Researcher: The target here is an RNA-binding S4 domain-containing protein, and the binder is a nanobody. Before we discuss any mutation, how does the starting design sit?

Target sequence: MPIIEFTLAEGSPFIEVNQLLKATGVCDSGGAGKMLVAEGHVSVGGEIETRKTAKIRPGQIVTCGDVRIVVRAS
Starting design: EVQLVESGGGLVRAGGSLRLSCAASLRSFSLSIFLSGWFRQDPGKEREFVAAIFWSSGSTSYPDSVKGRFTISKDNARNAVYLQMNNLKPEDTAVYYCAVRVFSEETNRITRYWGQGTQVTVSS

Predicted starting complex, target first:
């Protein structure tokens, strides 16, 4: 299973899930990311996330398709 | 590297159907497709998302503008993705681009590749 580590920007306590998907290359835009979330393609901590801009914090793991994104503090 | 070859565009009357094809060539065993899709663009406008398919699960995503009319599918053995377009409308006229998102085990990065585009024209 592909694993991508994503490090939050300095001073940022979180990243919105749709922006995380864009930043890691899963999609091209925040709008595309919102759609993936709304359609149930994204899980956070093993549970499907449907809130399009849900805040993702250090230690959380986001899964989309067969990609696992691990979020780290800077 | 990844090369994409698109086909299947053309001219069709409103209400008609077309099937687009996109074949991907992956030049390294460390590369794997994880997400494929189709985008379209009118002259002077931004590219619009049309359809996506996750390579492993086969799960799909569509915007409301095409939902129920367009179907994306894949053939893992051929590294190919298809777009079946039914009940076409003049508003669907655009250049359609295949896109493939490829994960590299060597870099742990996802890179997007685009096809050259194929014209779809729907006459009323």
């Amino acid at each position: 299973m592909p694993i991508i580590e994503f490090t939050l920007a300095e001073g940022s306590p979180f990243i919105e899930v749709n922006q995380l998907l864009k930043a890691t290359g899963v999609c091209d835009s925040g709008g595309a990311g919102k759609m993936l979330v709304a359609e149930g393609h994204v899980s956070v901590g093993g549970e499907i996330e449907t809130r399009k801009t849900a805040k993702i914090r250090p230690g959380q793991i986001v899964t989309c398709g067969d990609v696992r994104i691990v979020v780290r503090a800077s | 590297e990844v090369q994409l070859v698109e086909s299947g565009g053309g001219l069709v009357r409103a209400g008609g159907s077309l099937r687009l094809s996109c074949a991907a060539s992956l030049r390294s065993f460390s590369l794997s497709i994880f997400l494929s899709g189709w985008f379209r663009q009118d002259p002077g406008k931004e590219r619009e998302f049309v359809a996506a398919i996750f390579w492993s699960s086969g799960s799909t995503s569509y915007p409301d503008s095409v939902k129920g009319r367009f179907t994306i599918s894949k053939d893992n053995a051929r590294n190919a993705v298809y777009l079946q377009m039914n009940n076409l409308k003049p508003e669907d006229t655009a250049v359609y681009y295949c896109a493939v998102r490829v994960f590299s085990e060597e870099t742990n990065r996802i890179t997007r590749y685009w096809g050259q585009g194929t014209q779809v024209t729907v006459s009323s």

Modeller: Everything I describe, from the poses to the effects on binding, is computed rather than measured. In the model, the binder's third CDR loop does much of the work. Its Arg101 forms a salt bridge with the target's Asp28 and hydrogen-bonds to the backbone of Gly25 and Val26, while Arg112 also pairs with Asp28. Phe103 rests on the target's Pro2, and Ile110 on Ile4, Gly25 and Val67. From the first CDR, Phe34 covers Val26 and Val67. From the second, Phe54 lies against Leu36, His41, Cys64 and Gly65, Ser56 touches Asp66, and Ser61 hydrogen-bonds to Glu39. The framework's Phe49 meets Met35.

Researcher: The first step combines serine 57 to aspartate, in CDR2, with threonine 111 to valine, in CDR3. How would this pair change the interaction with the target?

Modeller: It is predicted to strengthen it by a large margin, so both mutations enter the working design. Neither position holds a steady target contact before or after. The one recorded gain is next door, where the binder's Ile110 now also reaches the target's Val26. That seems too little to explain such a large effect, and the pair can't be separated.

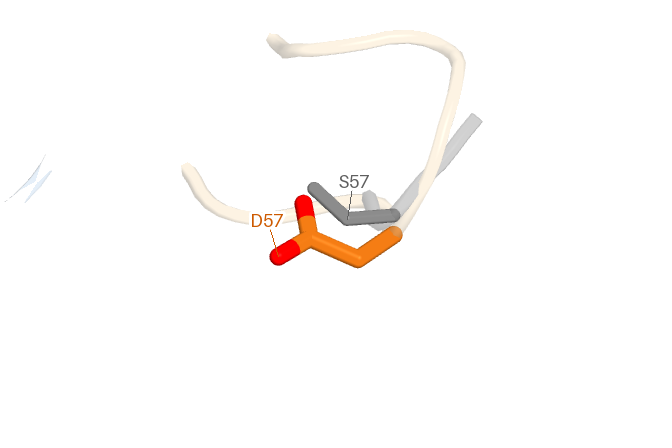
Serine 57 to aspartate, with the old side chain gray and the new one orange; no target residue (blue) is close enough to be drawn. Only one of the repeated predictions is pictured each time, with dashes for its possible hydrogen bonds; the discussion ignores those that don't recur across predictions.

Researcher: Next come threonine 107 to leucine and isoleucine 110 to valine, both in CDR3. Would they leave the binder binding the target any differently from the working design?

Modeller: Yes, more strongly, according to the prediction, and both are carried forward. Leu107 touches nothing steadily, as Thr107 did. Val110 gives up the target's Ile4 but keeps Gly25 and Val26, and its backbone hydrogen-bonds with that of Thr24. Nearby, the binder's Asn108 now touches Ile4 and hydrogen-bonds to the backbone of Glu5, and Phe103 adds Ile3. Phe49 and Phe54 lose Met35 and Leu36. The gains in CDR3 may outweigh those losses, but the credit stays shared.

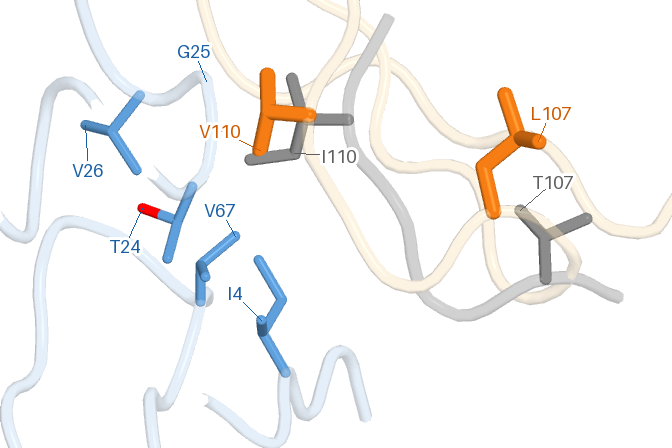
Isoleucine 110 to valine and threonine 107 to leucine, near the target's Ile4, Thr24, Gly25, Val26 and Val67.

Researcher: Suppose valine 110 goes to isoleucine and valine 111 to threonine, the residues the starting design had. Will the target be bound less tightly?

Modeller: Yes, far less tightly in the prediction, so the working design keeps both valines. Ile110 actually touches more of the target, adding Ile4 and Val67, but its backbone bond with Thr24 is gone. Position 111 still makes no steady contact. Arg109 loses its hydrogen bond to the backbone of Ala23 and its contact with Thr24, and Phe103 loses Ile3. Those losses may matter more than the extra greasy contact.

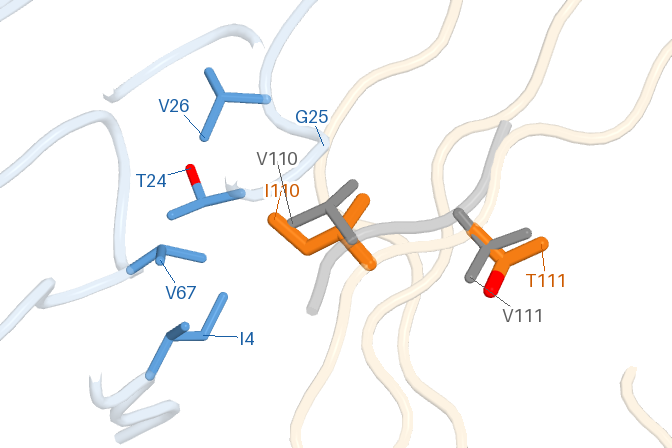
Valine 110 to isoleucine and valine 111 to threonine, near the target's Ile4, Thr24, Gly25, Val26 and Val67.

Researcher: What about asparagine 108 to serine with valine 110 to glutamine? Does the binder become less sticky toward the target?

Modeller: Yes, much less sticky by prediction, and the step is set aside. In the working design, Asn108 touches Ile4 and hydrogen-bonds to the backbone of Glu5, while Val110 lies on Gly25 and Val26. The model can't place either replacement reliably. A likely factor is that glutamine brings a polar side chain to a spot where valine makes nonpolar contacts, though serine may share the blame.

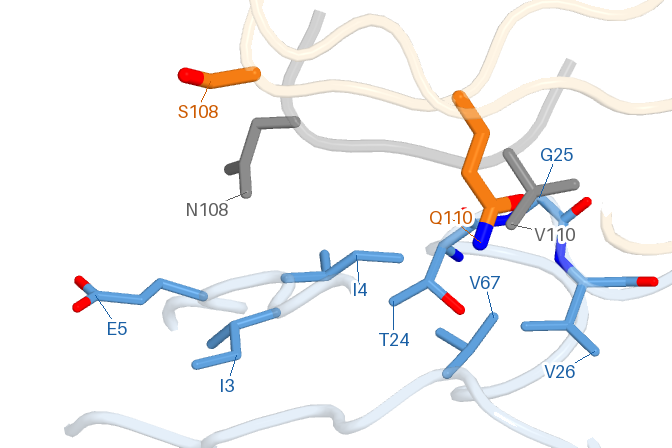
Valine 110 to glutamine and asparagine 108 to serine, near the target's Ile3, Ile4, Glu5, Thr24, Gly25, Val26 and Val67.

Researcher: How would arginine 101 to asparagine, together with asparagine 108 to leucine, change the interaction?

Modeller: It would be expected to weaken it greatly, and the working design is unchanged. Arg101 holds the salt bridge to the target's Asp28, a hydrogen bond to the backbone of Gly25, and contacts with Val26 and Cys27. Neither new side chain settles into a dependable position. Asparagine carries no charge to pair with Asp28, and leucine can't replace Asn108's side-chain hydrogen bond to Glu5, so either change could hurt.

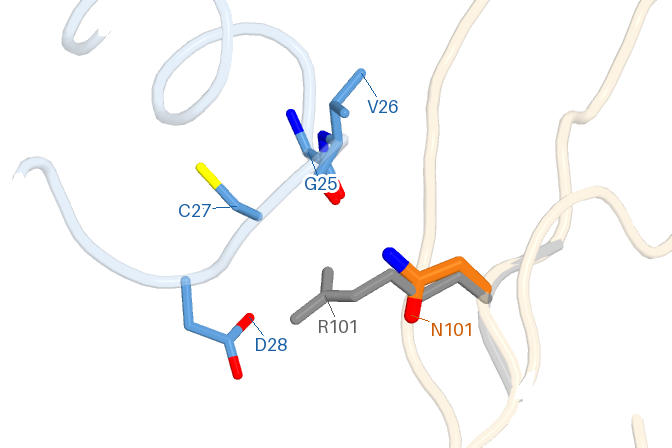
Arginine 101 to asparagine, laid onto the earlier design's pose, near the target's Gly25, Val26, Cys27 and Asp28.

Researcher: Would phenylalanine 34 to threonine and asparagine 108 to tryptophan leave the binder binding any differently from the working design?

Modeller: Yes, much more weakly in the prediction, so neither is kept. Phe34, in CDR1, covers the target's Val26, Cys64 and Val67. Threonine is smaller and more polar, which probably suits that patch less well. Tryptophan, in turn, replaces the asparagine that bonds to Glu5's backbone. The model is unsure where either new side chain goes, and the two effects can't be divided.

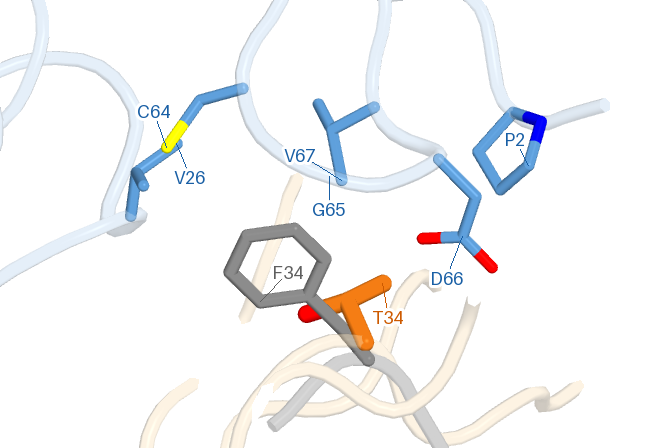
Phenylalanine 34 to threonine, near the target's Pro2, Val26, Cys64, Gly65, Asp66 and Val67.

Researcher: Take serine 32 to threonine, in CDR1, with asparagine 108 to glycine. Will the target be bound less tightly?

Modeller: Yes, far less tightly, the model predicts, and the working design stands. Ser32 only grazes the target's Pro2, and Thr32 loses even that. Gly108 keeps a faint touch on Ile4 but has no side chain to hydrogen-bond with Glu5's backbone. That missing bond is a plausible cause, though threonine 32 came along with it.

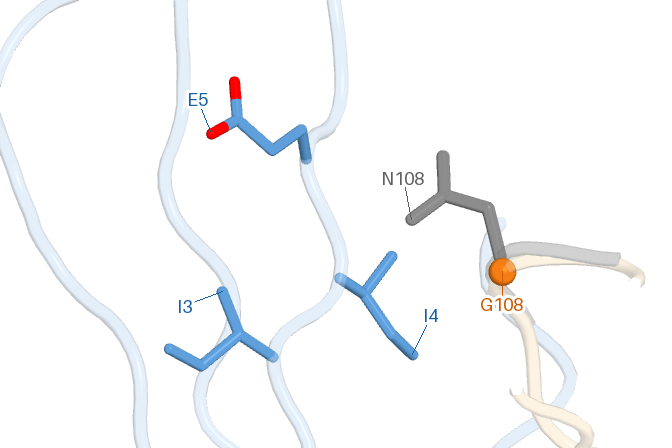
Asparagine 108 to glycine, near the target's Ile3, Ile4 and Glu5.

Researcher: With phenylalanine 34 to asparagine and arginine 101 to methionine, does the binder become less sticky?

Modeller: Yes, a great deal less sticky as modelled, so both are dropped. Phe34's cover over Val26, Cys64 and Val67 and Arg101's ties to Gly25, Val26, Cys27 and Asp28 are both put at risk, and neither replacement has a trustworthy placement. Methionine is uncharged, so it can't form the salt bridge, while asparagine is a polar stand-in for a greasy ring. Either could account for the drop.

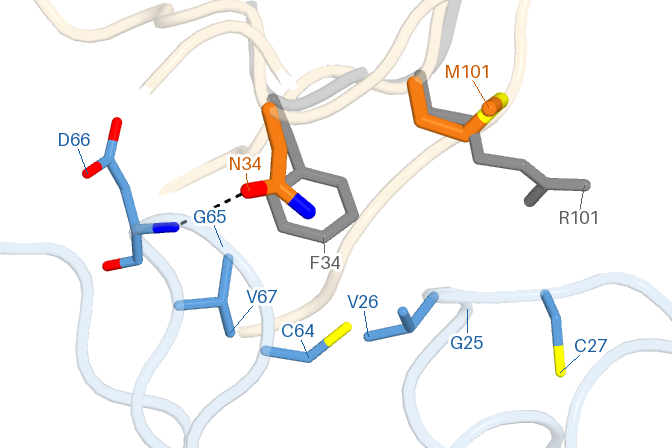
Phenylalanine 34 to asparagine and arginine 101 to methionine, near the target's Gly25, Val26, Cys27, Cys64, Gly65, Asp66 and Val67.

Researcher: How would serine 59 to tyrosine, in CDR2, and valine 110 to phenylalanine change the interaction?

Modeller: The prediction is that they would weaken it severely, and the working design stays put. Ser59 merely brushes the target's His41, whereas Val110 sits closely on Gly25 and Val26. Both replacements are much bulkier, and the model commits to a position for neither. Phenylalanine may simply be too large for the space valine fills, but tyrosine 59 could contribute.

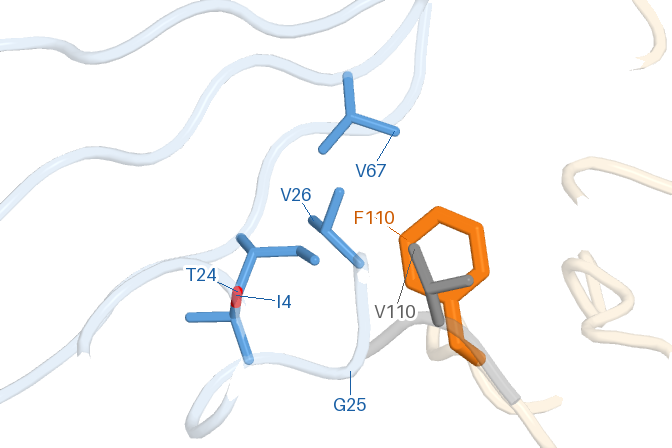
Valine 110 to phenylalanine, near the target's Ile4, Thr24, Gly25, Val26 and Val67.

Researcher: Now phenylalanine 29 to serine, in CDR1, with valine 110 to isoleucine. Would the binder bind any differently from the working design?

Modeller: No, essentially no differently by prediction, so the working design is retained. Position 29 has no steady contact either way. Ile110 keeps the backbone bond with Thr24 and adds Ile4 and Val67 to Gly25 and Val26. Valine and isoleucine are similar greasy side chains, which fits the small effect. It also suggests that in the earlier step with isoleucine 110, threonine 111 did much of the harm, though serine 29 leaves some doubt.

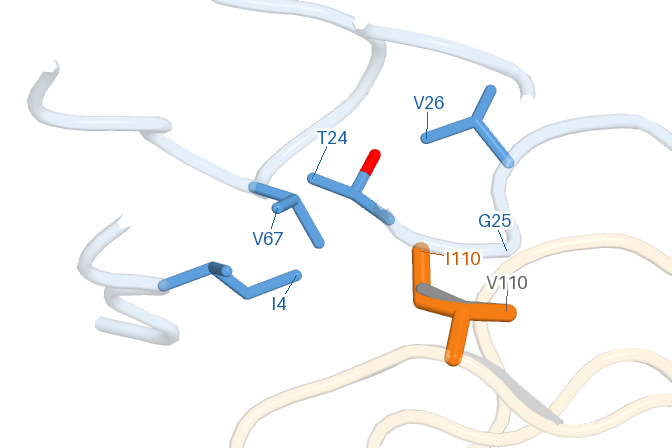
Valine 110 to isoleucine, near the target's Ile4, Thr24, Gly25, Val26 and Val67.

Researcher: Will the target be bound less tightly after phenylalanine 34 to isoleucine and serine 59 to alanine?

Modeller: Yes, less tightly in the prediction, and neither is adopted. Ile34 keeps Val67 but loses Val26 and Cys64, while Ala59 still just brushes His41. Phe49 and Phe54 regain Met35 and Leu36, evidently without making up the difference. Isoleucine is greasy but smaller than phenylalanine, which may be why it covers less.

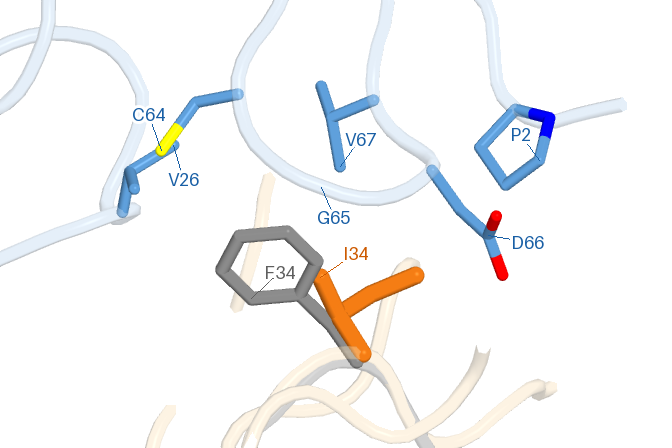
Phenylalanine 34 to isoleucine, near the target's Pro2, Val26, Cys64, Gly65, Asp66 and Val67.

Researcher: And phenylalanine 34 to valine with phenylalanine 54 to asparagine? Does the binder become less sticky?

Modeller: Yes, far less sticky, the model suggests, so both phenylalanines remain. Val34 touches Asp66 and Val67 but leaves Val26 and Cys64. Asn54 loses His41 and Cys64 and barely meets Gly65. Ser56 gains hydrogen bonds to Asp66, from its backbone and its side chain, yet these don't rescue the design. Losing two large aromatic side chains at once probably costs much of the greasy contact.

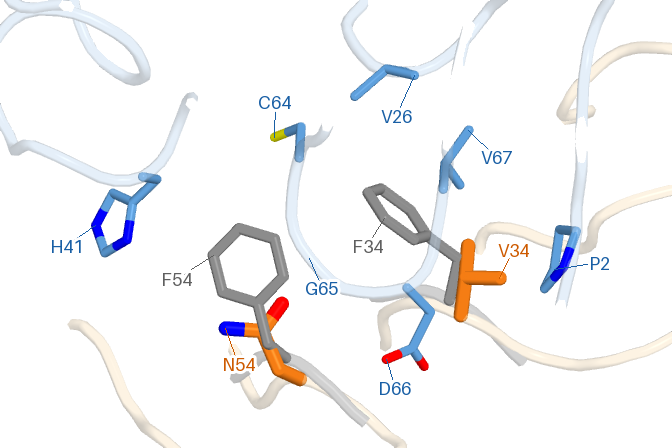
Phenylalanine 34 to valine and phenylalanine 54 to asparagine, near the target's Pro2, Val26, His41, Cys64, Gly65, Asp66 and Val67.

Researcher: How would phenylalanine 34 to tyrosine and serine 56 to tyrosine change the interaction?

Modeller: They would weaken it sharply, going by the prediction, and the working design is kept. The contacts don't show why. Tyr34 holds Val26, Cys64 and Val67 and even adds a hydrogen bond to Cys64's backbone, and Tyr56 keeps Asp66 and adds Gly65. More contacts don't guarantee a better prediction, and the pair leaves open which tyrosine is at fault.

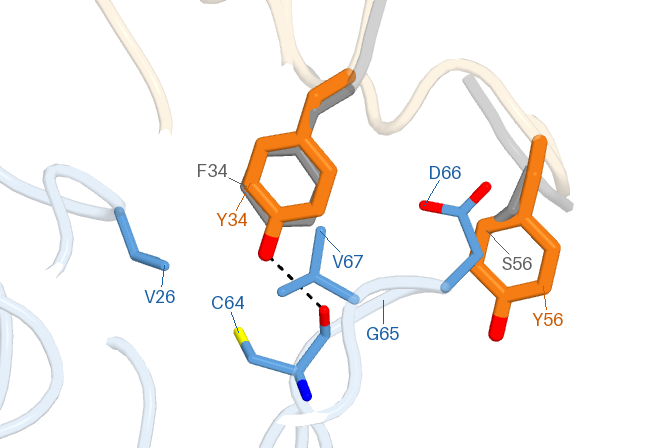
Phenylalanine 34 to tyrosine and serine 56 to tyrosine, near the target's Val26, Cys64, Gly65, Asp66 and Val67.

Researcher: Would serine 32 to asparagine and arginine 101 to asparagine leave the binder binding any differently from the working design?

Modeller: Yes, much more weakly as computed, so Ser32 and Arg101 stay. Asn32 loses the slight touch on Pro2. Asn101 is placed this time and hydrogen-bonds to Val26's backbone, but the salt bridge to Asp28 and the contacts with Val26 and Cys27 disappear. Phe34, Phe49 and Phe54 each pick up a contact, on Gly65, Met35 and Leu36. The lost charge pairing is the likeliest reason that these don't compensate.

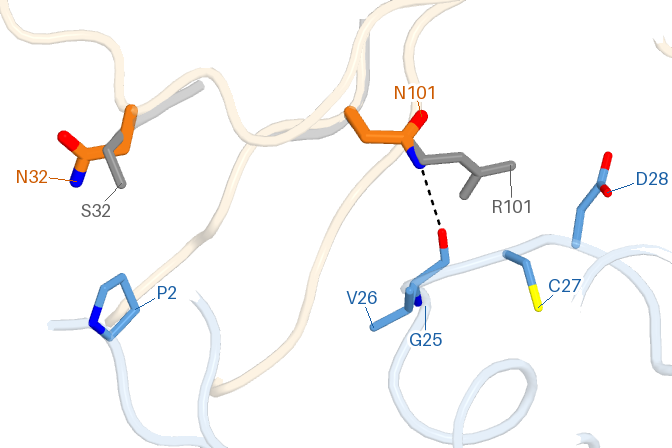
Arginine 101 to asparagine and serine 32 to asparagine, near the target's Pro2, Gly25, Val26, Cys27 and Asp28.

Researcher: Consider serine 59 to aspartate with arginine 101 to glutamine. Will the target be bound less tightly?

Modeller: Yes, less tightly, the prediction says, and the working design doesn't change. Asp59 still only skims His41. Gln101 hydrogen-bonds to the backbone of Gly25 and Val26 but loses the salt bridge to Asp28 and the contacts with Val26 and Cys27. Arg112 now rests on Asp28, and Phe49 and Phe54 regain Met35 and Leu36. Glutamine is polar but uncharged, so it can probably replace only part of what arginine does.

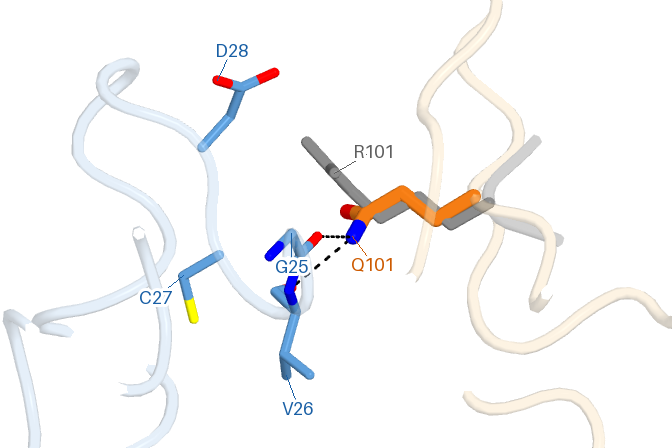
Arginine 101 to glutamine, near the target's Gly25, Val26, Cys27 and Asp28.

Researcher: Then leucine 35 to alanine, in CDR1, and phenylalanine 103 to tyrosine, in CDR3. Does the binder become less sticky toward the target?

Modeller: No, it becomes stickier in the prediction, and both mutations join the working design. Position 35 has no steady target contact before or after. Tyr103 keeps Phe103's contacts with Pro2, Ile3 and Ile4 and adds a side-chain hydrogen bond to Ile3's backbone. Tyrosine stays aromatic while bringing a hydroxyl group, which probably helps, though alanine 35 may play a part.

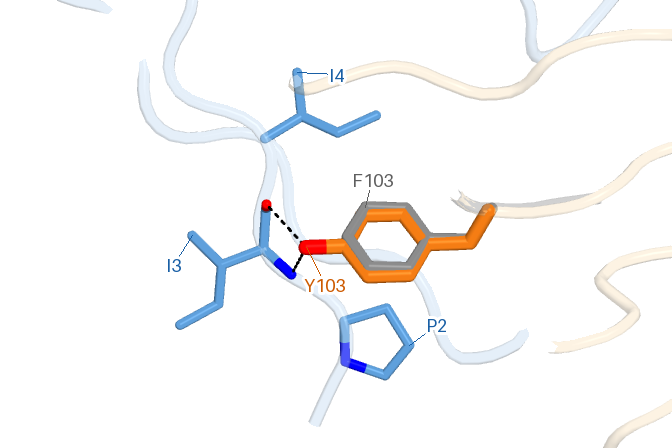
Phenylalanine 103 to tyrosine, near the target's Pro2, Ile3 and Ile4.

Researcher: Which design is the overall best, and what does it carry?

Modeller: It is the working design as it now stands, with aspartate 57, valine 111, leucine 107, valine 110, alanine 35 and tyrosine 103. It is predicted to bind far more strongly than the starting design.

Final design: EVQLVESGGGLVRAGGSLRLSCAASLRSFSLSIFASGWFRQDPGKEREFVAAIFWSDGSTSYPDSVKGRFTISKDNARNAVYLQMNNLKPEDTAVYYCAVRVYSEELNRVVRYWGQGTQVTVSS

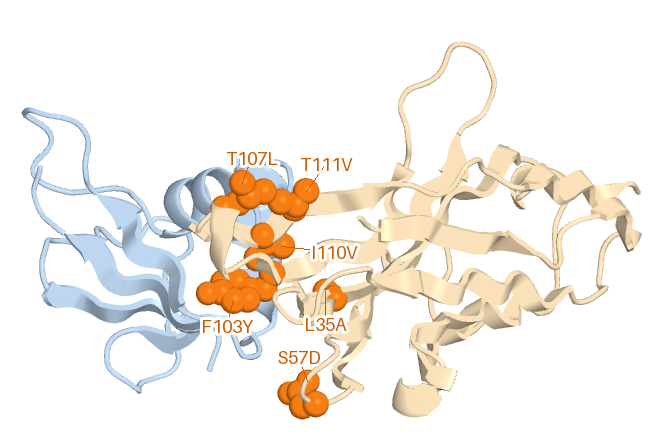
The whole final complex, with the target pale blue, the binder pale orange, and the side chains that differ from the start as orange spheres.

Researcher: So what does this target want from a binder?

Modeller: The predictions favor a positive charge at position 101, facing the target's Asp28. Asparagine, methionine and glutamine all do worse there, always alongside another mutation. Position 34 favors phenylalanine over Val26, Cys64 and Val67. Threonine, asparagine, isoleucine, valine and tyrosine all come out worse, again in pairs, so neither greasiness nor an aromatic ring is clearly enough by itself.

At 108, asparagine is favored for its side-chain bond to Glu5's backbone; serine, leucine, tryptophan and glycine all appear in much weaker pairs. Position 110 wants a modest greasy side chain against Gly25 and Val26. Valine and isoleucine look nearly interchangeable, while glutamine and phenylalanine are best avoided. At 103, an aromatic side chain suits Pro2, Ile3 and Ile4, and tyrosine looks better than phenylalanine.

Phenylalanine 54 and serine 56 seem worth keeping, though each was changed only once, alongside a change at 34. Valine 111 also looks worth keeping, despite touching nothing steadily. Above all, the predictions advise against giving up the charge at 101 or the asparagine at 108 for a few extra contacts elsewhere.